Researcher: The target is 7,8-dihydroneopterin aldolase: MEYRIVLSRMEFRALHGCYELERKVGNRFTVDLELTAELGDAAVQDDVRKTVNYLTVYEVVRMQMRITQHTIERVAMNIIEAIYAAFAQVRHVKCTVSKLAPPLGGKLEKVSVVLEK

The starting minibinder is: GFKILQVLRLEDGEILAVVVEQDEDGFITITVNAYFADEYTAEEVAEKTKEEFDGVDFIGIMEVDDAEEPHQEIIDFLEERGYDVTNLKKILQ

A model of the two together, with the target as the first chain:
């Protein structure tokens, strides 16, 4: 049985960035995550908490957002890798990491990276 | 099908709006929106989510110290109303 978990507008205050001030002051980020998972995979079933639980998925993302990186591309890749490492039943992941009001000069509401694997 | 909303207050000062939907074919989608509790109350989150998801049945706001308990309230709510929760139980166990 296939099912979908969508985690949308997960907001975080974190220190990701290439600029020293960003890593001291921090920025607001959002993570949007879409997982497709499959139950009934005999290789991983029945005796473990390997079902894709949305609260556990949220915690995995939260833990990755606490690990400061220089780029949001690295953050998004780390989230995808952590999801696959934690949940054997996951078949597809789309991860969008956005930095809100980035300190780039000019008017920019957000910058986003979308990775899909 | 069904579409239900539960709002969870987490220990870390976050609020989750959890929408569980099963369509006519039995396909389950679980949508989770996260908010800072210093910017929104759980009641405000519930109202925002009702506006975003047409026809959602709001089951309540719960403080989460034990993650498994939120899942059981969703199951109980749906079973009381005669919904088939077989697939959902497999996902939320």
């Amino acid at each position: 049985m296939e099912y979908r978990i969508v985690l949308s507008r997960m907001e975080f205050r974190a220190l990701h960035g290439c600029y020293e001030l960003e890593r001291k002051v921090g920025n607001r980020f959002t993570v949007d995550l879409e997982l497709t998972a499959e139950l009934g995979d005999a290789a991983v079933q029945d005796d473990v908490r390997k079902t894709v639980n949305y609260l556990t998925v949220y915690e995995v993302v939260r833990m990755q957002m606490r690990i400061t990186q220089h780029t949001i591309e690295r953050v998004a890749m780390n989230i995808i890798e952590a999801i696959y490492a934690a949940f054997a039943q996951v078949r597809h992941v789309k991860c969008t990491v956005s930095k809100l009001a980035p300190p780039l000069g000019g008017k920019l509401e957000k910058v986003s990276v979308v990775l899909e694997k | 099908g069904f579409k239900i909303l539960q709002v969870l207050r987490l220990e870390d000062g976050e609020i989750l709006a959890v929408v569980v939907e099963q369509d006519e074919d039995g396909f389950i989608t679980i949508t989770v929106n996260a908010y800072f509790a210093d910017e929104y109350t759980a009641e405000e989150v519930a109202e925002k989510t009702k506006e975003e998801f047409d026809g959602v049945d709001f089951i309540g706001i719960m403080e989460v110290d034990d993650a498994e308990e939120p899942h059981q309230e969703i199951i109980d709510f749906l079973e009381e109303r005669g919904y088939d929760v077989t697939n959902l139980k497999k996902i939320l166990q």

Modeller: Every structure and binding outcome here is computed, and none is measured.

Researcher: In the binder's third strand, Ile28 hydrogen-bonds backbone to backbone with target Arg4. What does I28H do?

Modeller: It is predicted to improve binding and becomes the baseline. His28 keeps that bond, and neighbouring binder Thr29 now rests against Arg4. Histidine itself adds no contact, so the benefit may be indirect.

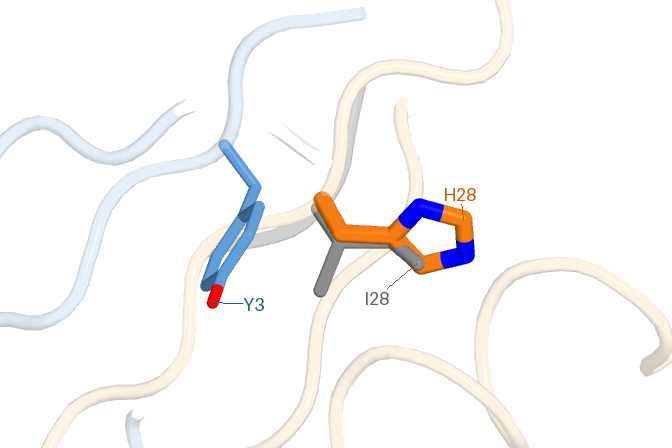
I28H beside target Tyr3, with the old side chain gray, the new one orange and the target blue. Throughout, dashed lines are the polar contacts of just the one model drawn; the description keeps to bonds found in a majority of the models.

Researcher: Further along that strand, Phe36 lies against target Glu11, Phe12, Arg13 and Arg28. What about F36L?

Modeller: Predicted affinity holds steady, so the baseline stays. Leucine reaches only Glu11, and binder Leu10 and Leu16 lose target Tyr58. The ring appears dispensable.

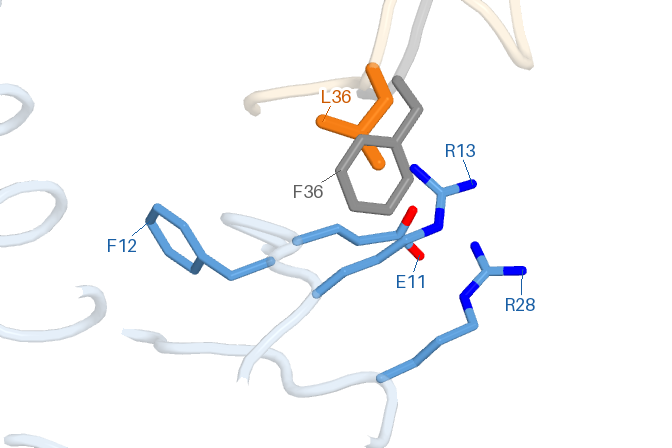
F36L with target Glu11, Phe12, Arg13 and Arg28.

Researcher: Val32, in the same strand, pairs with the backbone of target Val6 and Ser8 and touches Leu7 and Tyr54. And V32E?

Modeller: The mutant scores far below the baseline, with no reliable bound arrangement. Burying a charge among hydrophobic side chains is probably too costly.

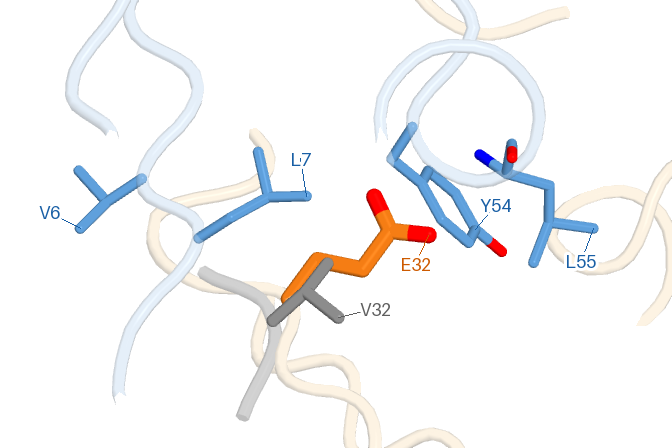
V32E overlaid on the earlier design's pose, with target Val6, Leu7, Tyr54 and Leu55.

Researcher: How does F36Y fare, adding a hydroxyl to the ring beside target Glu11 and Phe12?

Modeller: It scores level with the baseline and is not kept. Tyrosine touches both and hydrogen-bonds to Glu11's backbone, but binder Asp38 loses its salt bridge to target Arg13, and binder Leu10 leaves target Tyr58. These changes may cancel.

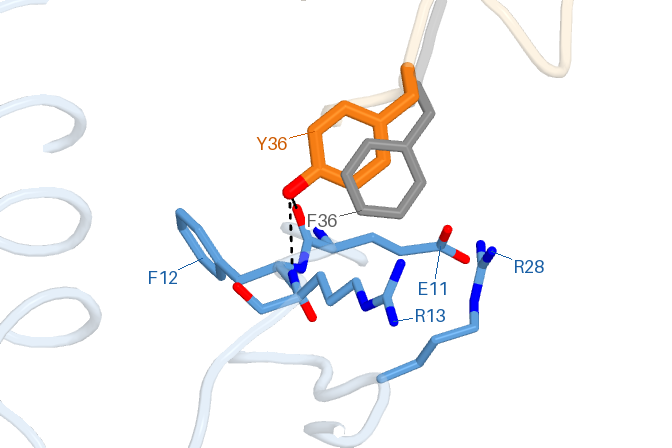
F36Y with target Glu11, Phe12, Arg13 and Arg28.

Researcher: Glu14, in the binder's second strand, touches and hydrogen-bonds to target Tyr58 and forms a salt bridge with Arg62. What happens with E14Q?

Modeller: Predicted binding is essentially unchanged, and Glu14 stays. Glutamine retains the Tyr58 contacts and trades the salt bridge for a hydrogen bond to target Glu11's backbone, suggesting the charge is optional.

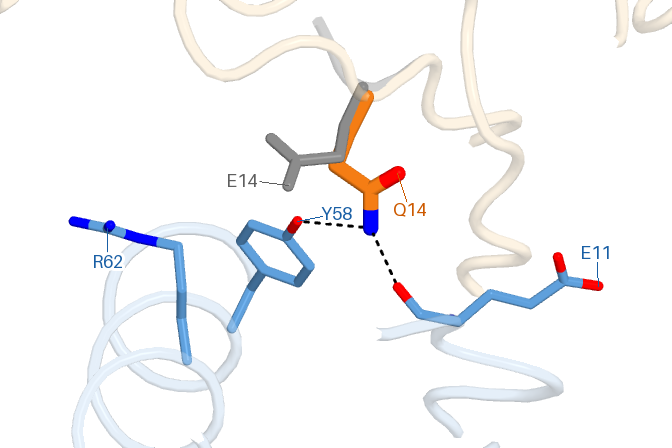
E14Q with target Glu11, Tyr58 and Arg62.

Researcher: Third-strand Ile30 pairs with the backbone of target Arg4 and Val6 and leans on Tyr54. What about I30Y?

Modeller: That is expected to hurt. Tyrosine touches target Ile5 and Tyr54, but the Arg4 backbone bond disappears, and binder Thr31 loses Val6. The bulky ring probably disturbs the strand pairing.

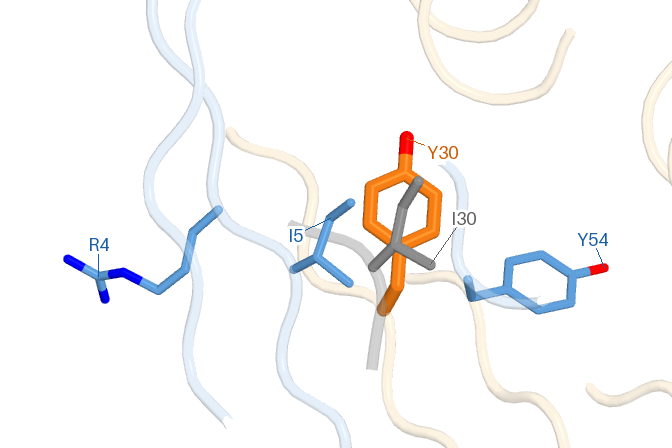
I30Y with target Arg4, Ile5 and Tyr54.

Researcher: Asn33, also in that strand, only grazes target Ser8. What does N33S do?

Modeller: Predicted affinity increases, and the mutation joins I28H in the baseline. Serine hydrogen-bonds to Ser8's backbone, its short side chain apparently placing a hydroxyl at the right distance.

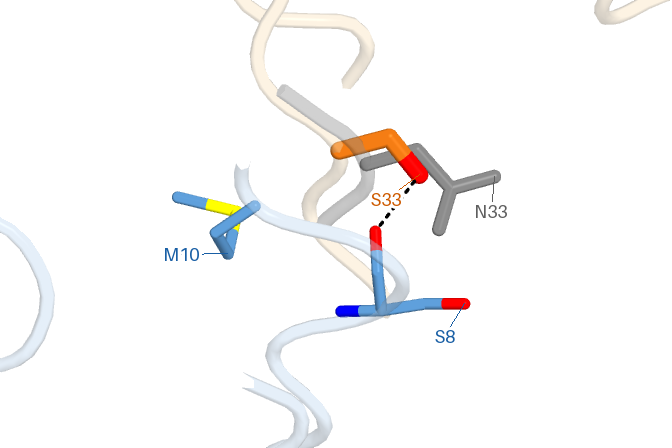
N33S with target Ser8 and Met10.

Researcher: Binder Thr29 touches and hydrogen-bonds to target Arg4. And T29E?

Modeller: It scores about the same, so threonine stays. Glutamate forms a salt bridge with Arg4 and also touches target Val6. Exchanging one polar interaction for another may gain little once the cost of shedding water is paid.

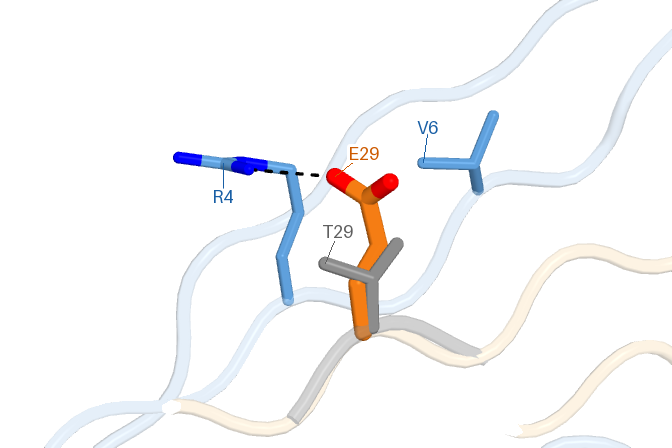
T29E with target Arg4 and Val6.

Researcher: Ile91, in the binder's third helix, sits against target Met1 and Tyr3. How does I91L fare?

Modeller: It is predicted to impair binding severely. Leucine keeps both contacts and adds target Leu39, while binder Tyr35 comes against target Arg9. These contacts don't explain the drop, though isoleucine's branching may matter.

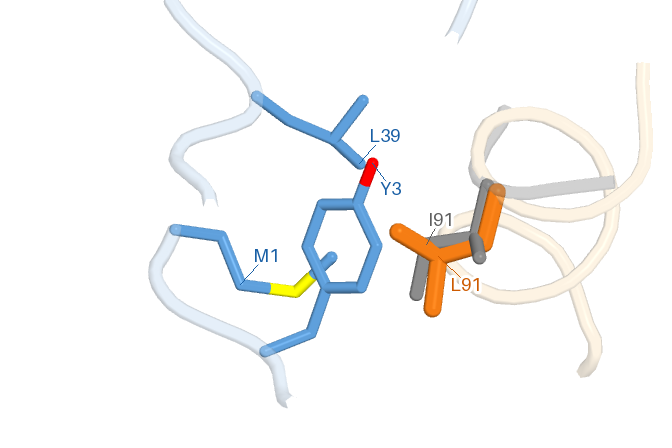
I91L with target Met1, Tyr3 and Leu39.

Researcher: Second-strand Leu16 rests on target Tyr58. What about L16Q?

Modeller: Predicted affinity decreases. Glutamine leaves Tyr58 and only brushes target Tyr54. Binder His71 gains a hydrogen bond to Tyr54, but binder Val18 and Ile30 lose that ring, and binder Ser33 loses its bond to target Ser8. A polar amide seems to unsettle the hydrophobic cluster.

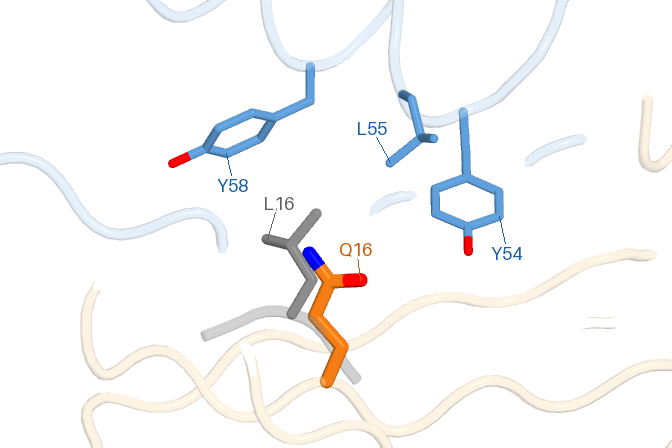
L16Q with target Tyr54, Leu55 and Tyr58.

Researcher: Leu8, in the binder's first strand, makes glancing contact with target Tyr54 and Leu55. And L8A?

Modeller: The prediction hardly moves, and the baseline stands. Alanine has no lasting target contact, so leucine probably contributes little there.

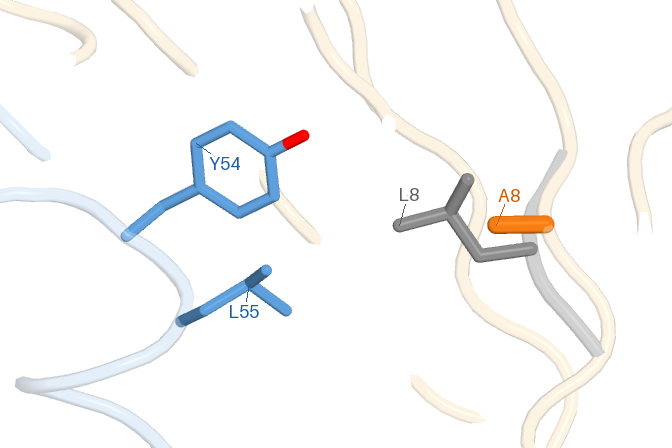
L8A with target Tyr54 and Leu55.

Researcher: What does E14Y do to the binder glutamate that bonds with target Tyr58 and Arg62?

Modeller: It is expected to help and is carried forward with I28H and N33S. Tyrosine gives up both bonds and hydrogen-bonds to target Glu11's backbone, while binder Asp12 takes over bonding to Tyr58. Glutamine also reached Glu11 without a gain, so that bond alone is an unlikely explanation. The ring or Asp12's new role may contribute.

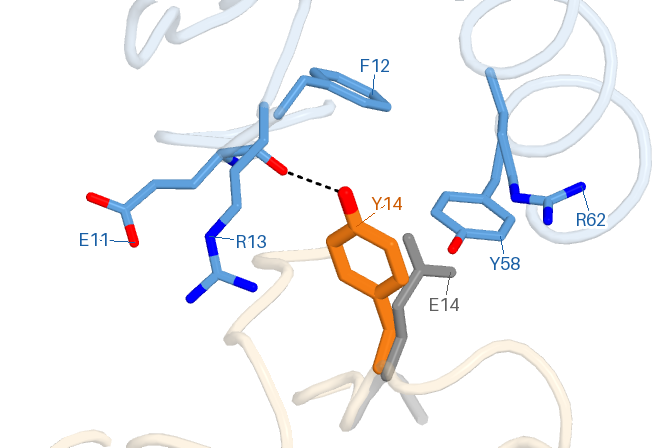
E14Y with target Glu11, Phe12, Arg13, Tyr58 and Arg62.

Researcher: What about V32L, enlarging the valine against target Leu7 and Tyr54?

Modeller: It scores on a par with the baseline and is not adopted. Leucine preserves the backbone pairing and Tyr54 contact but loses Leu7. Elsewhere, binder Tyr14 meets target Tyr58, and binder Glu52 forms a salt bridge with target Arg9. Staying hydrophobic seems more important here than exact shape.

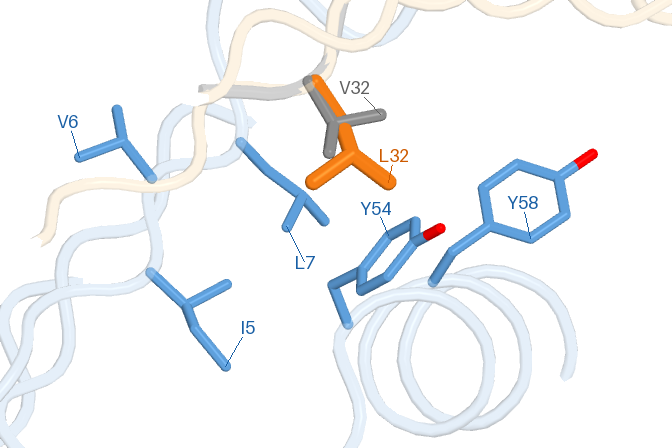
V32L with target Ile5, Val6, Leu7, Tyr54 and Tyr58.

Researcher: In this baseline, Ile91 touches target Met1, Tyr3 and Leu39. How does I91F fare?

Modeller: Predicted affinity decreases sharply. Phenylalanine touches the same residues, so the contacts again offer no explanation. With leucine also scoring far below, I infer a need for isoleucine's particular shape.

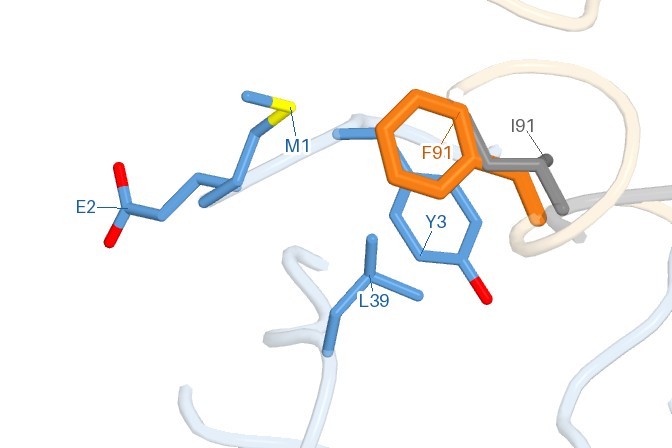
I91F with target Met1, Glu2, Tyr3 and Leu39.

Researcher: And F36S, at the ring covering target Glu11, Phe12, Arg13 and Arg28?

Modeller: This mutant scores below the baseline. Serine makes no sustained target contact, binder Tyr14 loses its bond to Glu11, and binder Val32 loses target Leu7. Since leucine and tyrosine are tolerated, the position probably needs nonpolar bulk.

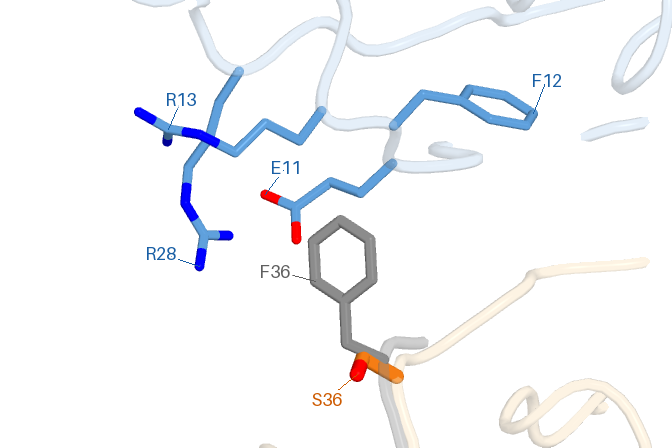
F36S with target Glu11, Phe12, Arg13 and Arg28.

Researcher: What does I30D do where isoleucine pairs with the target strand and touches Tyr54?

Modeller: It is expected to hurt badly, and no dependable complex emerges. Aspartate suits strands poorly and would put a charge against Tyr54. Taken with I30Y, this suggests a site for a medium-sized hydrophobic residue.

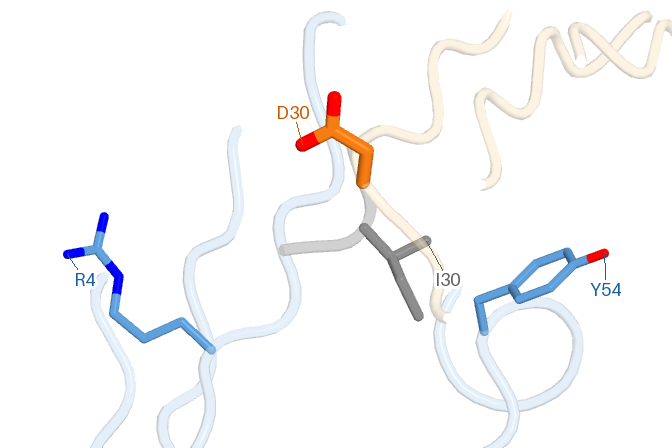
I30D with target Arg4 and Tyr54.

Researcher: Gln93, at the binder's C-terminus, has a backbone hydrogen bond with target Asn53. What about Q93E?

Modeller: It is predicted to be neutral, so glutamine stays. Glutamate loses the bond and only skims target Thr51 and Asn53, suggesting this end contributes little.

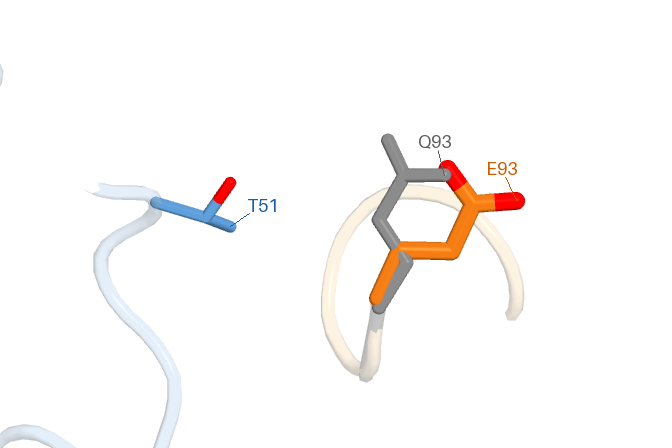
Q93E with target Thr51.

Researcher: Binder Asp12, in a loop, hydrogen-bonds to target Tyr58, forms a salt bridge with Arg62 and sits near negatively charged Glu59. And D12N?

Modeller: Predicted affinity stays much the same, as does the baseline. Asparagine keeps the Tyr58 bond, and binder Val32 gains contact with target Met10. Removing the charge ends both attraction to Arg62 and repulsion from Glu59, which may balance out.

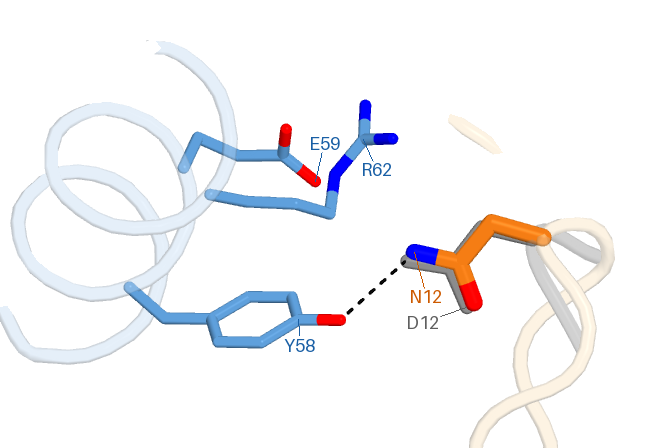
D12N with target Tyr58, Glu59 and Arg62.

Researcher: Which design is best overall?

Modeller: E14Y+I28H+N33S, which scores far above the start and has a confidently predicted interface: GFKILQVLRLEDGYILAVVVEQDEDGFHTITVSAYFADEYTAEEVAEKTKEEFDGVDFIGIMEVDDAEEPHQEIIDFLEERGYDVTNLKKILQ

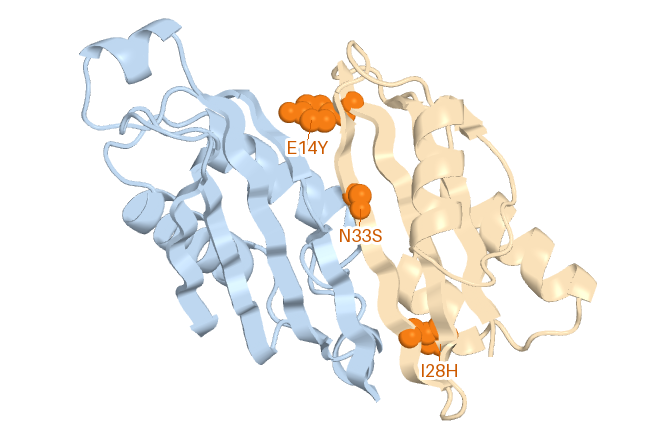
The final complex, with the target pale blue, the binder pale orange and side chains that differ from the start as orange spheres.

Researcher: What does this target want from a binder?

Modeller: The predictions favor a strand that pairs with the backbone of target Arg4, Val6 and Ser8, here through binder positions 28, 30 and 32. Histidine is preferred to isoleucine at 28, and serine at 33 adds a hydrogen bond to Ser8.

They also favor hydrophobic cover for target Tyr54 and Tyr58, with isoleucine at binder position 30, valine or leucine at 32 and leucine at 16. At the flanks, they prefer Ile91 against target Met1, Tyr3 and Leu39, a sizeable, largely nonpolar residue at 36, and tyrosine at 14 reaching target Glu11.

The modelled liabilities are acidic residues at 30 or 32, tyrosine at 30, glutamine at 16, serine at 36, and leucine or phenylalanine at 91. Swapping between an acid and a similar neutral residue at 12, 14, 29 or 93 changes predicted binding little, so hydrophobic fit and strand pairing appear to matter more than those peripheral charges.